Editing a nanobody against an ArnR1-like protein

The target was an ArnR1-like winged helix-turn-helix domain-containing protein from Nitrososphaerota.

Target sequence: MQREEKVRNRSKLDIIYDILASATGGVRKTHIMSRANLSSEQMNFYFNTLLHHSLLDAEKDSDDNLVYRTTQKGIKFLHCCAQIKSLIAPIVKVRTQGELLFL

Starting nanobody, numbered sequentially along the chain: QVQLQESGGGLVQAGGSLRLSCAASGRTSLINRVGWFRQAPGKEREFVAAITLLDDITNYADSVKGRFTISRDNAKNTVYLQMNSLKPEDTAVYYCAAVVPGPRFGLTPYWGQGTQVTVSS

Folding the sequences together gives this model.
């Protein structure tokens, strides 16, 4: 008897979104790897893809460490994704405890 | 990352009008939506109006529909709240908030310091 699971794997889009959202302030590669729960091989694949499409830039900080930062094109990508999600999201109600969510 | 400063509050008689401004600085390209919230003494902060900057779609609380208008000037990184036909129950500290994209499609809020609006009868 096969069990039917409704678990959704992360899509490539979800992974790309999380990398770009995490890198808007500039981050080191290892920081993103642990937060996104990616293997080194997955990280290399996604970073190479994002660099190739100019969604992410590599730069050196004052200590000559590699830092990765989401480009303006990458920020536009984030906003387009957020807009797609808003088309299917319900109207967000105001929370009673002072933390409020926009629709 | 993002800083917000409200202005334009003050004392006004019932039936009057005010225009609030929310000036954004810092990493303003990250801002996805801007909203106005208000908090009267002893009450919880409540939603007033919001605008999505990609497409200018607006939303309003029922209590302000037809009286308040949210708009923006992209060249000045400023969002406005035009408040007409003001009532004493509109008296509150008004806050602007901007949200930026975060992980897992979350939105991270940044708040201004607030501006007082007092509507006298």
């Amino acid at each position: 008897m096969q069990r039917e699971e409704k678990v959704r794997n992360r899509s490539k889009l979800d992974i790309i979104y999380d990398i770009l959202a995490s890198a808007t302030g500039g981050v080191r590669k290892t920081h993103i790897m642990s937060r996104a729960n990616l293997s080194s091989e997955q990280m290399n694949f996604y970073f190479n893809t994002l660099l190739h499409h100019s969604l992410l830039d590599a730069e050196k900080d004052s200590d000559d460490n590699l830092v990765y930062r989401t480009t303006q094109k990458g920020i536009k990508f984030l906003h387009c994704c957020a807009q797609i999600k808003s088309l299917i999201a319900p109207i967000v109600k105001v929370r009673t405890q002072g933390e409020l969510l926009f629709l | 990352q993002v800083q917000l400063q409200e202005s334009g509050g003050g004392l006004v008689q019932a039936g009057g009008s005010l225009r609030l401004s929310c000036a954004a600085s810092g990493r303003t390209s990250l801002i996805n939506r801007v909203g106005w919230f208000r908090q009267a003494p002893g009450k919880e902060r409540e939603f007033v109006a919001a605008i999505t900057l990609l497409d200018d779609i607006t939303n309003y609380a029922d209590s302000v529909k037809g009286r308040f208008t949210i708009s923006r000037d992209n060249a000045k990184n400023t969002v406005y709240l035009q408040m007409n036909s003001l009532k004493p129950e509109d008296t509150a500290v008004y806050y602007c908030a901007a949200v930026v994209p975060g992980p897992r499609f979350g939105l991270t809020p940044y708040w201004g310091q607030g501006t007082q609006v007092t509507v006298s009868s």

All structures and binding outcomes here were computed predictions, not measurements.

The first mutant, Ile31Phe/Pro101Gly, was predicted to be strongly affinity-reducing. Ile31 in CDR1 had only grazed target His79, while Pro101 in CDR3 had rested against target Leu78 and His79. The mutant could not be placed reliably on the target. Glycine may have loosened CDR3, or phenylalanine may have crowded CDR1, but the effects could not be separated. The starting design remained the parent sequence.

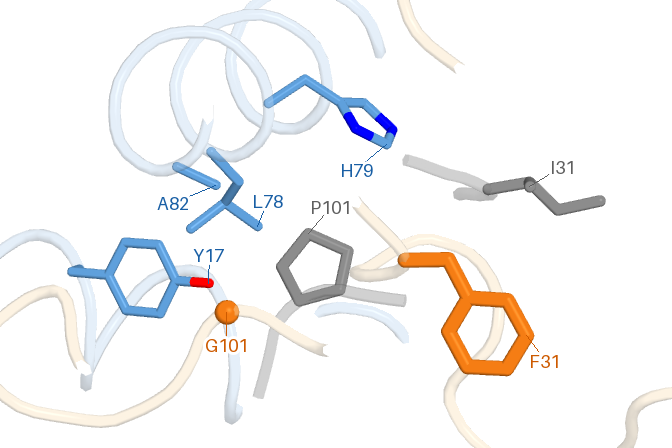
Ile31Phe/Pro101Gly near target Tyr17, Leu78, His79 and Ala82, with old side chains gray, new ones orange and target residues blue. Only one of the repeated predictions is pictured each time, with dashes for its possible hydrogen bonds; the text counts only contacts that most of the models share.

For Arg33Ala, the predicted call was reduced binding. This CDR1 arginine had lain against target Phe102 and Leu103 and hydrogen-bonded to the Leu103 backbone. Alanine kept only the Phe102 contact, presumably being too short to hold the end of the target chain. A new contact between binder Ala50 and target Phe102 did not compensate, and the edit was dropped.

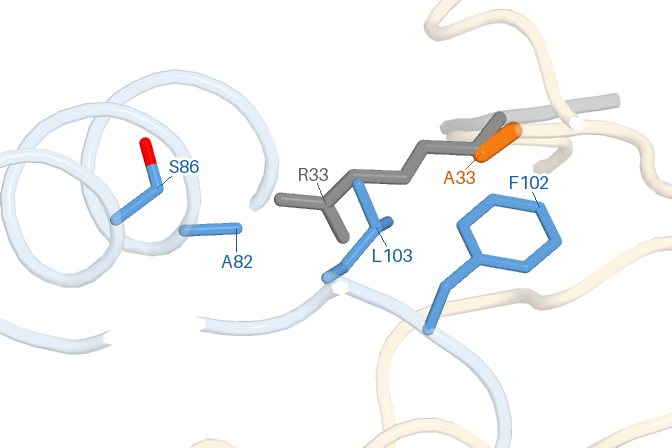
Arg33Ala near target Ala82, Ser86, Phe102 and Leu103.

Edited by Asn32Phe, the nanobody was expected to bind more strongly. Asn32 in CDR1 had touched and hydrogen-bonded to target His79. The phenyl ring gave up that bond but spread across target His79, Ala82 and Gln83, suggesting that covering this helix face was worth more. The pose also shifted, bringing binder Phe37 and Val99 onto target Leu103. This mutant became the parent sequence.

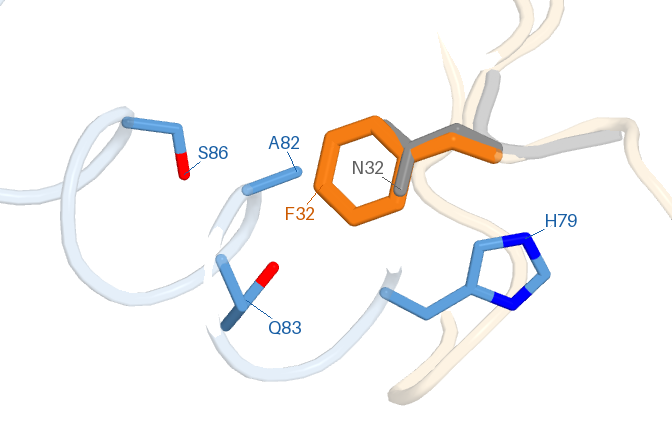
Asn32Phe near target His79, Ala82, Gln83 and Ser86.

Checked in silico, Arg27Gln looked like an upgrade. In CDR1, glutamine kept arginine's hydrogen bond to the backbone of target Thr24, though not its packing there. Farther away, the backbone of binder Phe105 gained hydrogen bonds to target Asp18 and Lys85, and that of binder Gly106 to target Tyr17. Arg27 had sat near target Arg69 in the starting design, so removing a positive charge may have helped. The edit was carried forward.

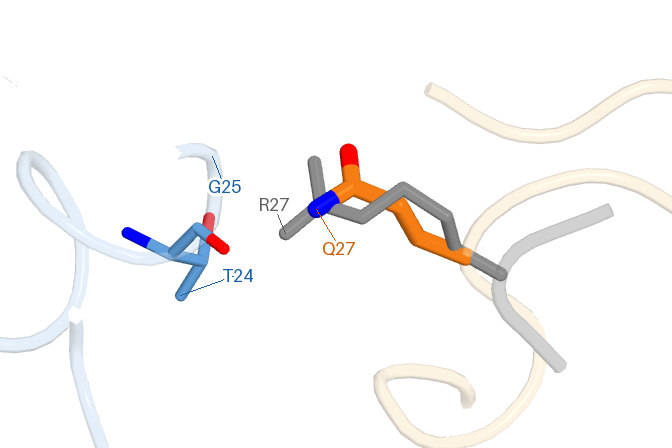
Arg27Gln near target Thr24 and Gly25.

The modelled complex with the Arg33His mutant held together far less tightly than that of the parent sequence. Histidine made no lasting target contact where arginine had gripped target Leu103, probably for lack of reach. Elsewhere in CDR1, Gln27 and Leu30 lost their hydrogen bonds to the target. Arg33 stayed.

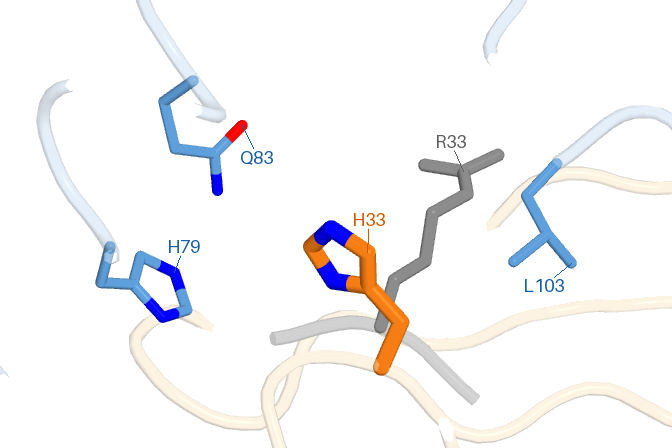
Arg33His near target His79, Gln83 and Leu103.

By the model's reckoning, Leu54Asn was about as good a binder as the parent sequence. Leu54 in CDR2 had leaned on target Lys76 and Gln83, whereas asparagine hydrogen-bonded to Gln83. A polar bond apparently made up for the lost packing, and the parent sequence was retained.

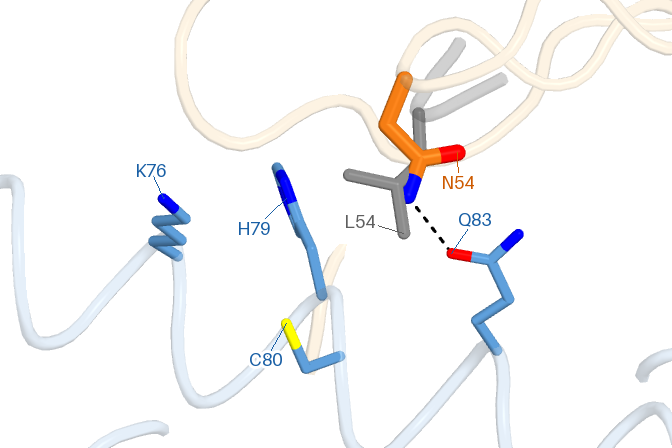
Leu54Asn near target Lys76, His79, Cys80 and Gln83.

The mutant Phe32Ala/Phe105Leu was classified by prediction as strongly affinity-reducing. It removed both the CDR1 ring covering target His79, Ala82 and Gln83 and the CDR3 ring lying on target Leu13, Asp14, Tyr17 and Cys81. No dependable pose emerged. Lost packing surface was a plausible cause, although neither edit could be blamed alone, and both were discarded.

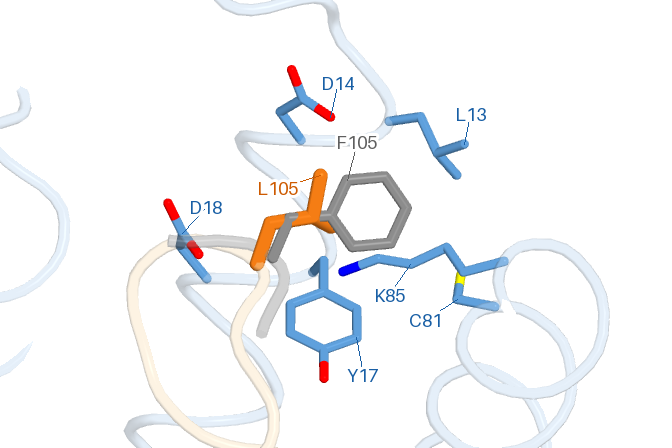
Phe105Leu near target Leu13, Asp14, Tyr17, Asp18, Cys81 and Lys85.

The predicted call on Pro109Trp was greatly reduced binding. Pro109 in CDR3 had touched target Val94, and tryptophan met target Leu101 instead. Binder Leu54 also left target Lys76, and binder Phe105 left target Leu13. Replacing a compact, rigid residue with a bulky one may have changed how the whole nanobody sat. Proline was kept.

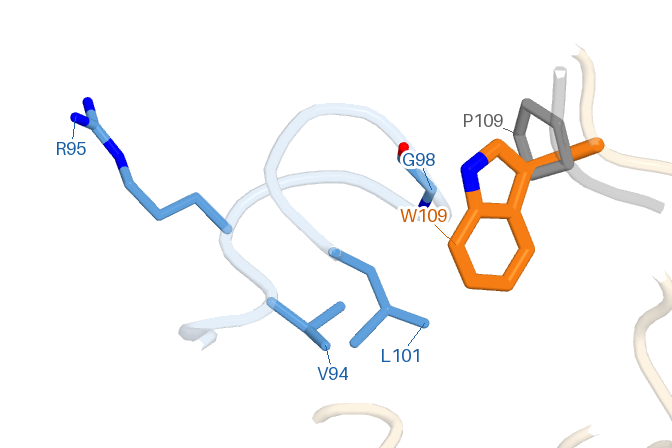
Pro109Trp near target Val94, Arg95, Gly98 and Leu101.

With Arg33His/Leu54Asn, the nanobody was expected to bind less strongly. Asn54 again traded packing for a hydrogen bond to target Gln83. His33 did touch target Leu103 this time, as did binder Asn59, but arginine's bond to that backbone was gone. Since Leu54Asn alone had been neutral, histidine was the likelier cause. Neither edit was adopted.

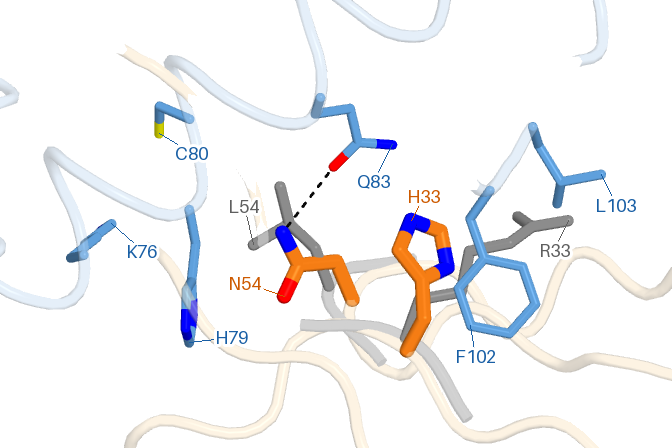
Arg33His/Leu54Asn near target Lys76, Gln83, Phe102 and Leu103.

In silico, Phe32Thr looked like a large downgrade. Threonine still met target His79 and Ala82 but no longer reached Gln83. Binder Gln27 also lost its bond to target Thr24, and binder Pro101 left target His79, although some new contacts formed elsewhere. As with the original asparagine, a small polar side chain seemed to cover this helix less well than the ring, which was retained.

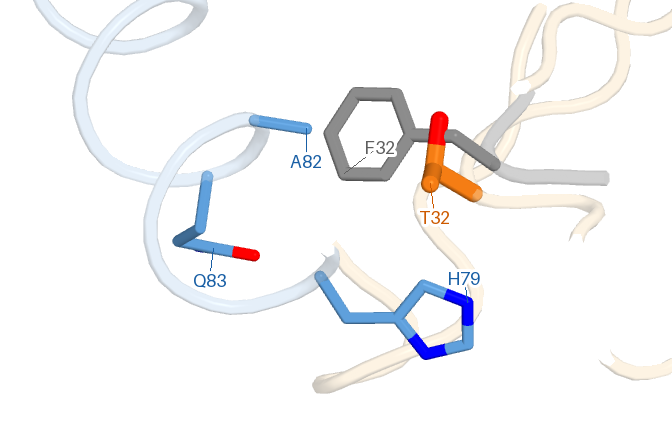
Phe32Thr near target His79, Ala82 and Gln83.

The complex with the Arg104Trp mutant was computed to be about as tight as that of the parent sequence. Both versions of this CDR3 residue hydrogen-bonded to target Asp18 through their own backbone, which probably explained why so different a side chain mattered so little. The edit was not carried forward.

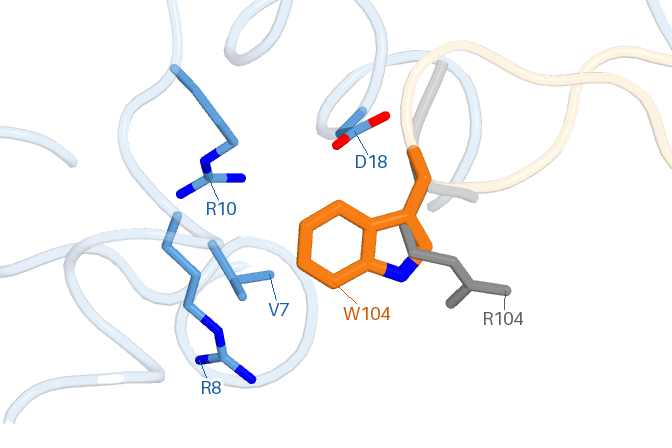
Arg104Trp near target Val7, Arg8, Arg10 and Asp18.

The model rated Asp55Leu/Phe105Ala a stronger binder than the parent sequence. In CDR2, Leu55 lay against target Gln83, where aspartate had made a hydrogen bond. In CDR3, Ala105 gave up the ring's contacts with target Leu13, Tyr17 and Cys81, yet still touched Asp14 and bonded through its backbone to Asp18 and Lys85.

Elsewhere, binder Arg33, Phe37 and Arg45 gained contacts with target Ile91, Val92 and Leu100, respectively. Binder Gln27 lost its bond to target Thr24, and Arg33 stopped packing against target Leu103 while keeping its hydrogen bond. A closer fit to the target's hydrophobic C-terminal segment may have outweighed the losses, but neither edit was tested alone. Both entered the parent sequence.

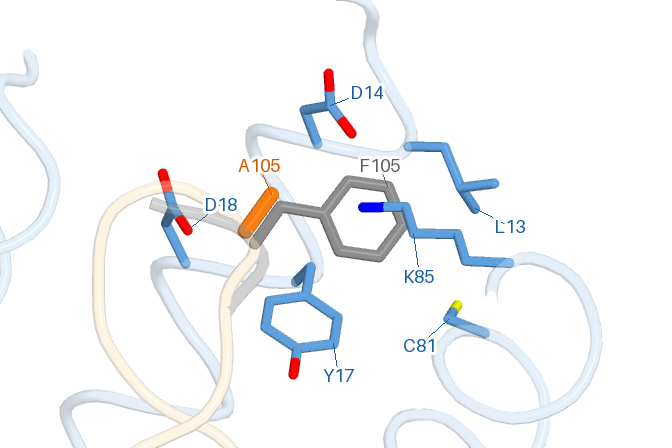
Phe105Ala near target Leu13, Asp14, Tyr17, Asp18, Cys81 and Lys85.

For the mutant Arg33Tyr/Val99Pro, the predicted classification was strongly affinity-reducing. Tyr33 touched target Ile91 and bonded to its backbone, but lacked arginine's contacts with target Phe102 and Leu103. In CDR3, Pro99 met target Ile91 and Leu100 where valine had met Phe102, and framework Phe37 lost Phe102 as well. Releasing that target ring was probably costly, whichever edit caused it. Both were dropped.

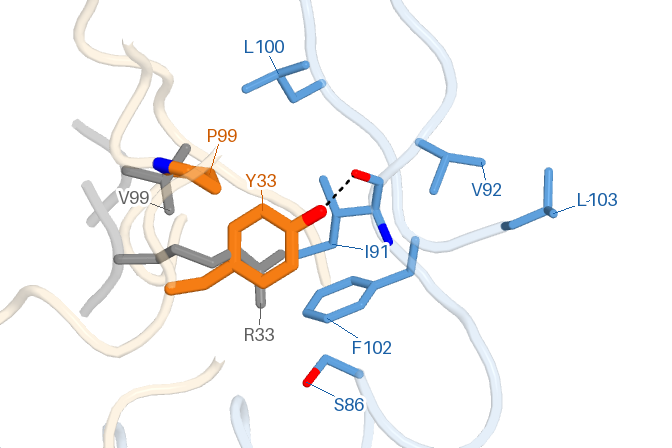
Arg33Tyr/Val99Pro near target Ile91, Val92, Leu100, Phe102 and Leu103.

Leu55Phe drew a prediction of reduced binding. Both side chains rested on target Gln83, so the local contact did not explain the result. However, framework Phe47 came away from target Ile91 and Val92, and binder Ala50 from target Phe102, hinting that the larger ring disturbed the wider fit. Leucine stayed.

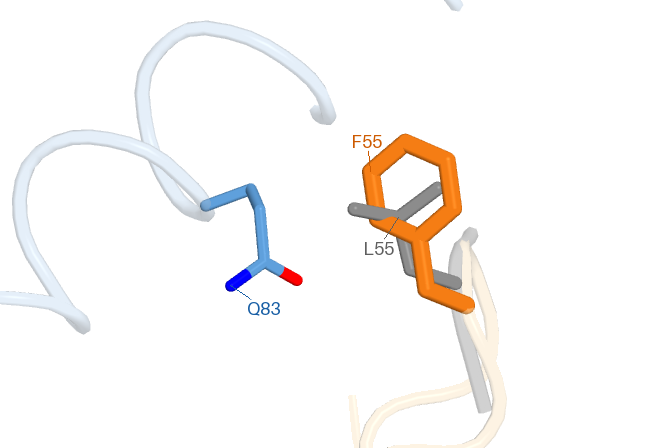
Leu55Phe near target Gln83.

Edited by Ser29Lys/Leu30Ile, the nanobody was expected to bind about as strongly as the parent sequence. In CDR1, Ser29 had only brushed target Ile75 and His79, and lysine added a similarly faint touch on target Gln72. Ile30 reproduced leucine's packing against target Thr24 and Ile75 and its backbone bond to His79, as might be expected of a conservative swap. The parent sequence was unchanged.

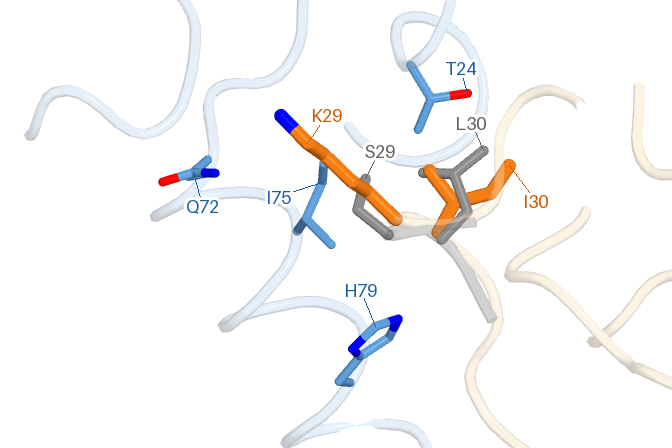
Ser29Lys/Leu30Ile near target Thr24, Gln72, Ile75 and His79.

Checked in silico, Asn59His looked like a wash. Either side chain at this CDR2 position lay against target Ile91. Binder Gln27 regained its bond to target Thr24 and binder Val99 met target Leu103, while binder Arg45 and Thr52 lost their target contacts. These changes apparently cancelled, and the edit was left out.

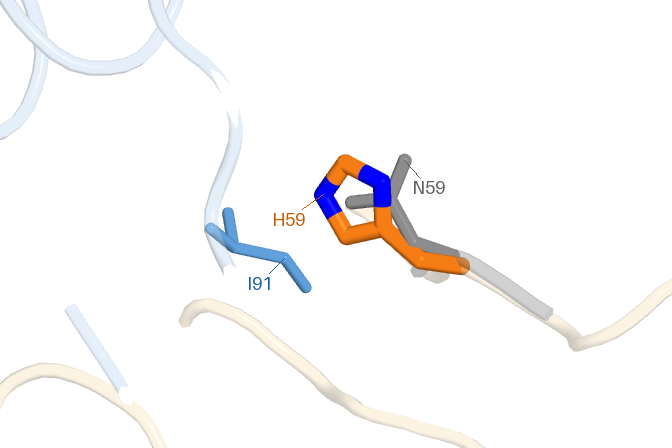
Asn59His near target Ile91.

The best design overall was Arg27Gln/Asn32Phe/Asp55Leu/Phe105Ala. It had a confidently modelled interface and was predicted to bind far better than the starting nanobody.

Final sequence: QVQLQESGGGLVQAGGSLRLSCAASGQTSLIFRVGWFRQAPGKEREFVAAITLLLDITNYADSVKGRFTISRDNAKNTVYLQMNSLKPEDTAVYYCAAVVPGPRAGLTPYWGQGTQVTVSS

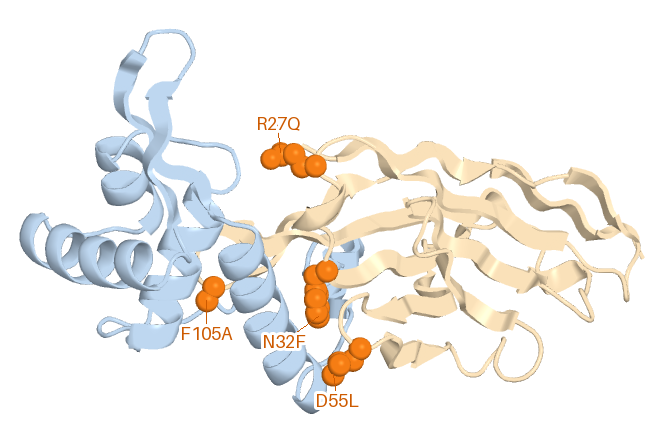
The final complex, with the target pale blue, the binder pale orange and the side chains changed by Arg27Gln/Asn32Phe/Asp55Leu/Phe105Ala as orange spheres.

The predictions favored a binder that covered the target helix around His79 and Gln83 while holding the target's C-terminal segment. On the helix, binder position 32 did best with an aromatic ring, supported by an aliphatic residue at 30 and by Pro101. Leucine was preferred to phenylalanine at 55, while 54 accepted either leucine or asparagine. At the target's end, the favored partner was Arg33, whose hydrogen bond to the backbone of target Leu103 no tested replacement kept. Nearby, binder Phe37, Phe47, Ala50, Ala97 and Val99 supplied a nonpolar surface for target Ile91, Val92, Leu100 and Phe102.

Binder positions 104 to 106 bonded to target Tyr17, Asp18 and Lys85 through their backbone, and alanine sufficed at 105 when paired with Leu55. Neutral glutamine was favored over arginine at 27, while the edits at 29, 59 and 104 made little difference. The predictions argued against small polar residues at 32, replacing Arg33 and putting tryptophan at 109. They also disfavored Ile31Phe, Val99Pro and Pro101Gly, although each of these was tested only alongside another edit.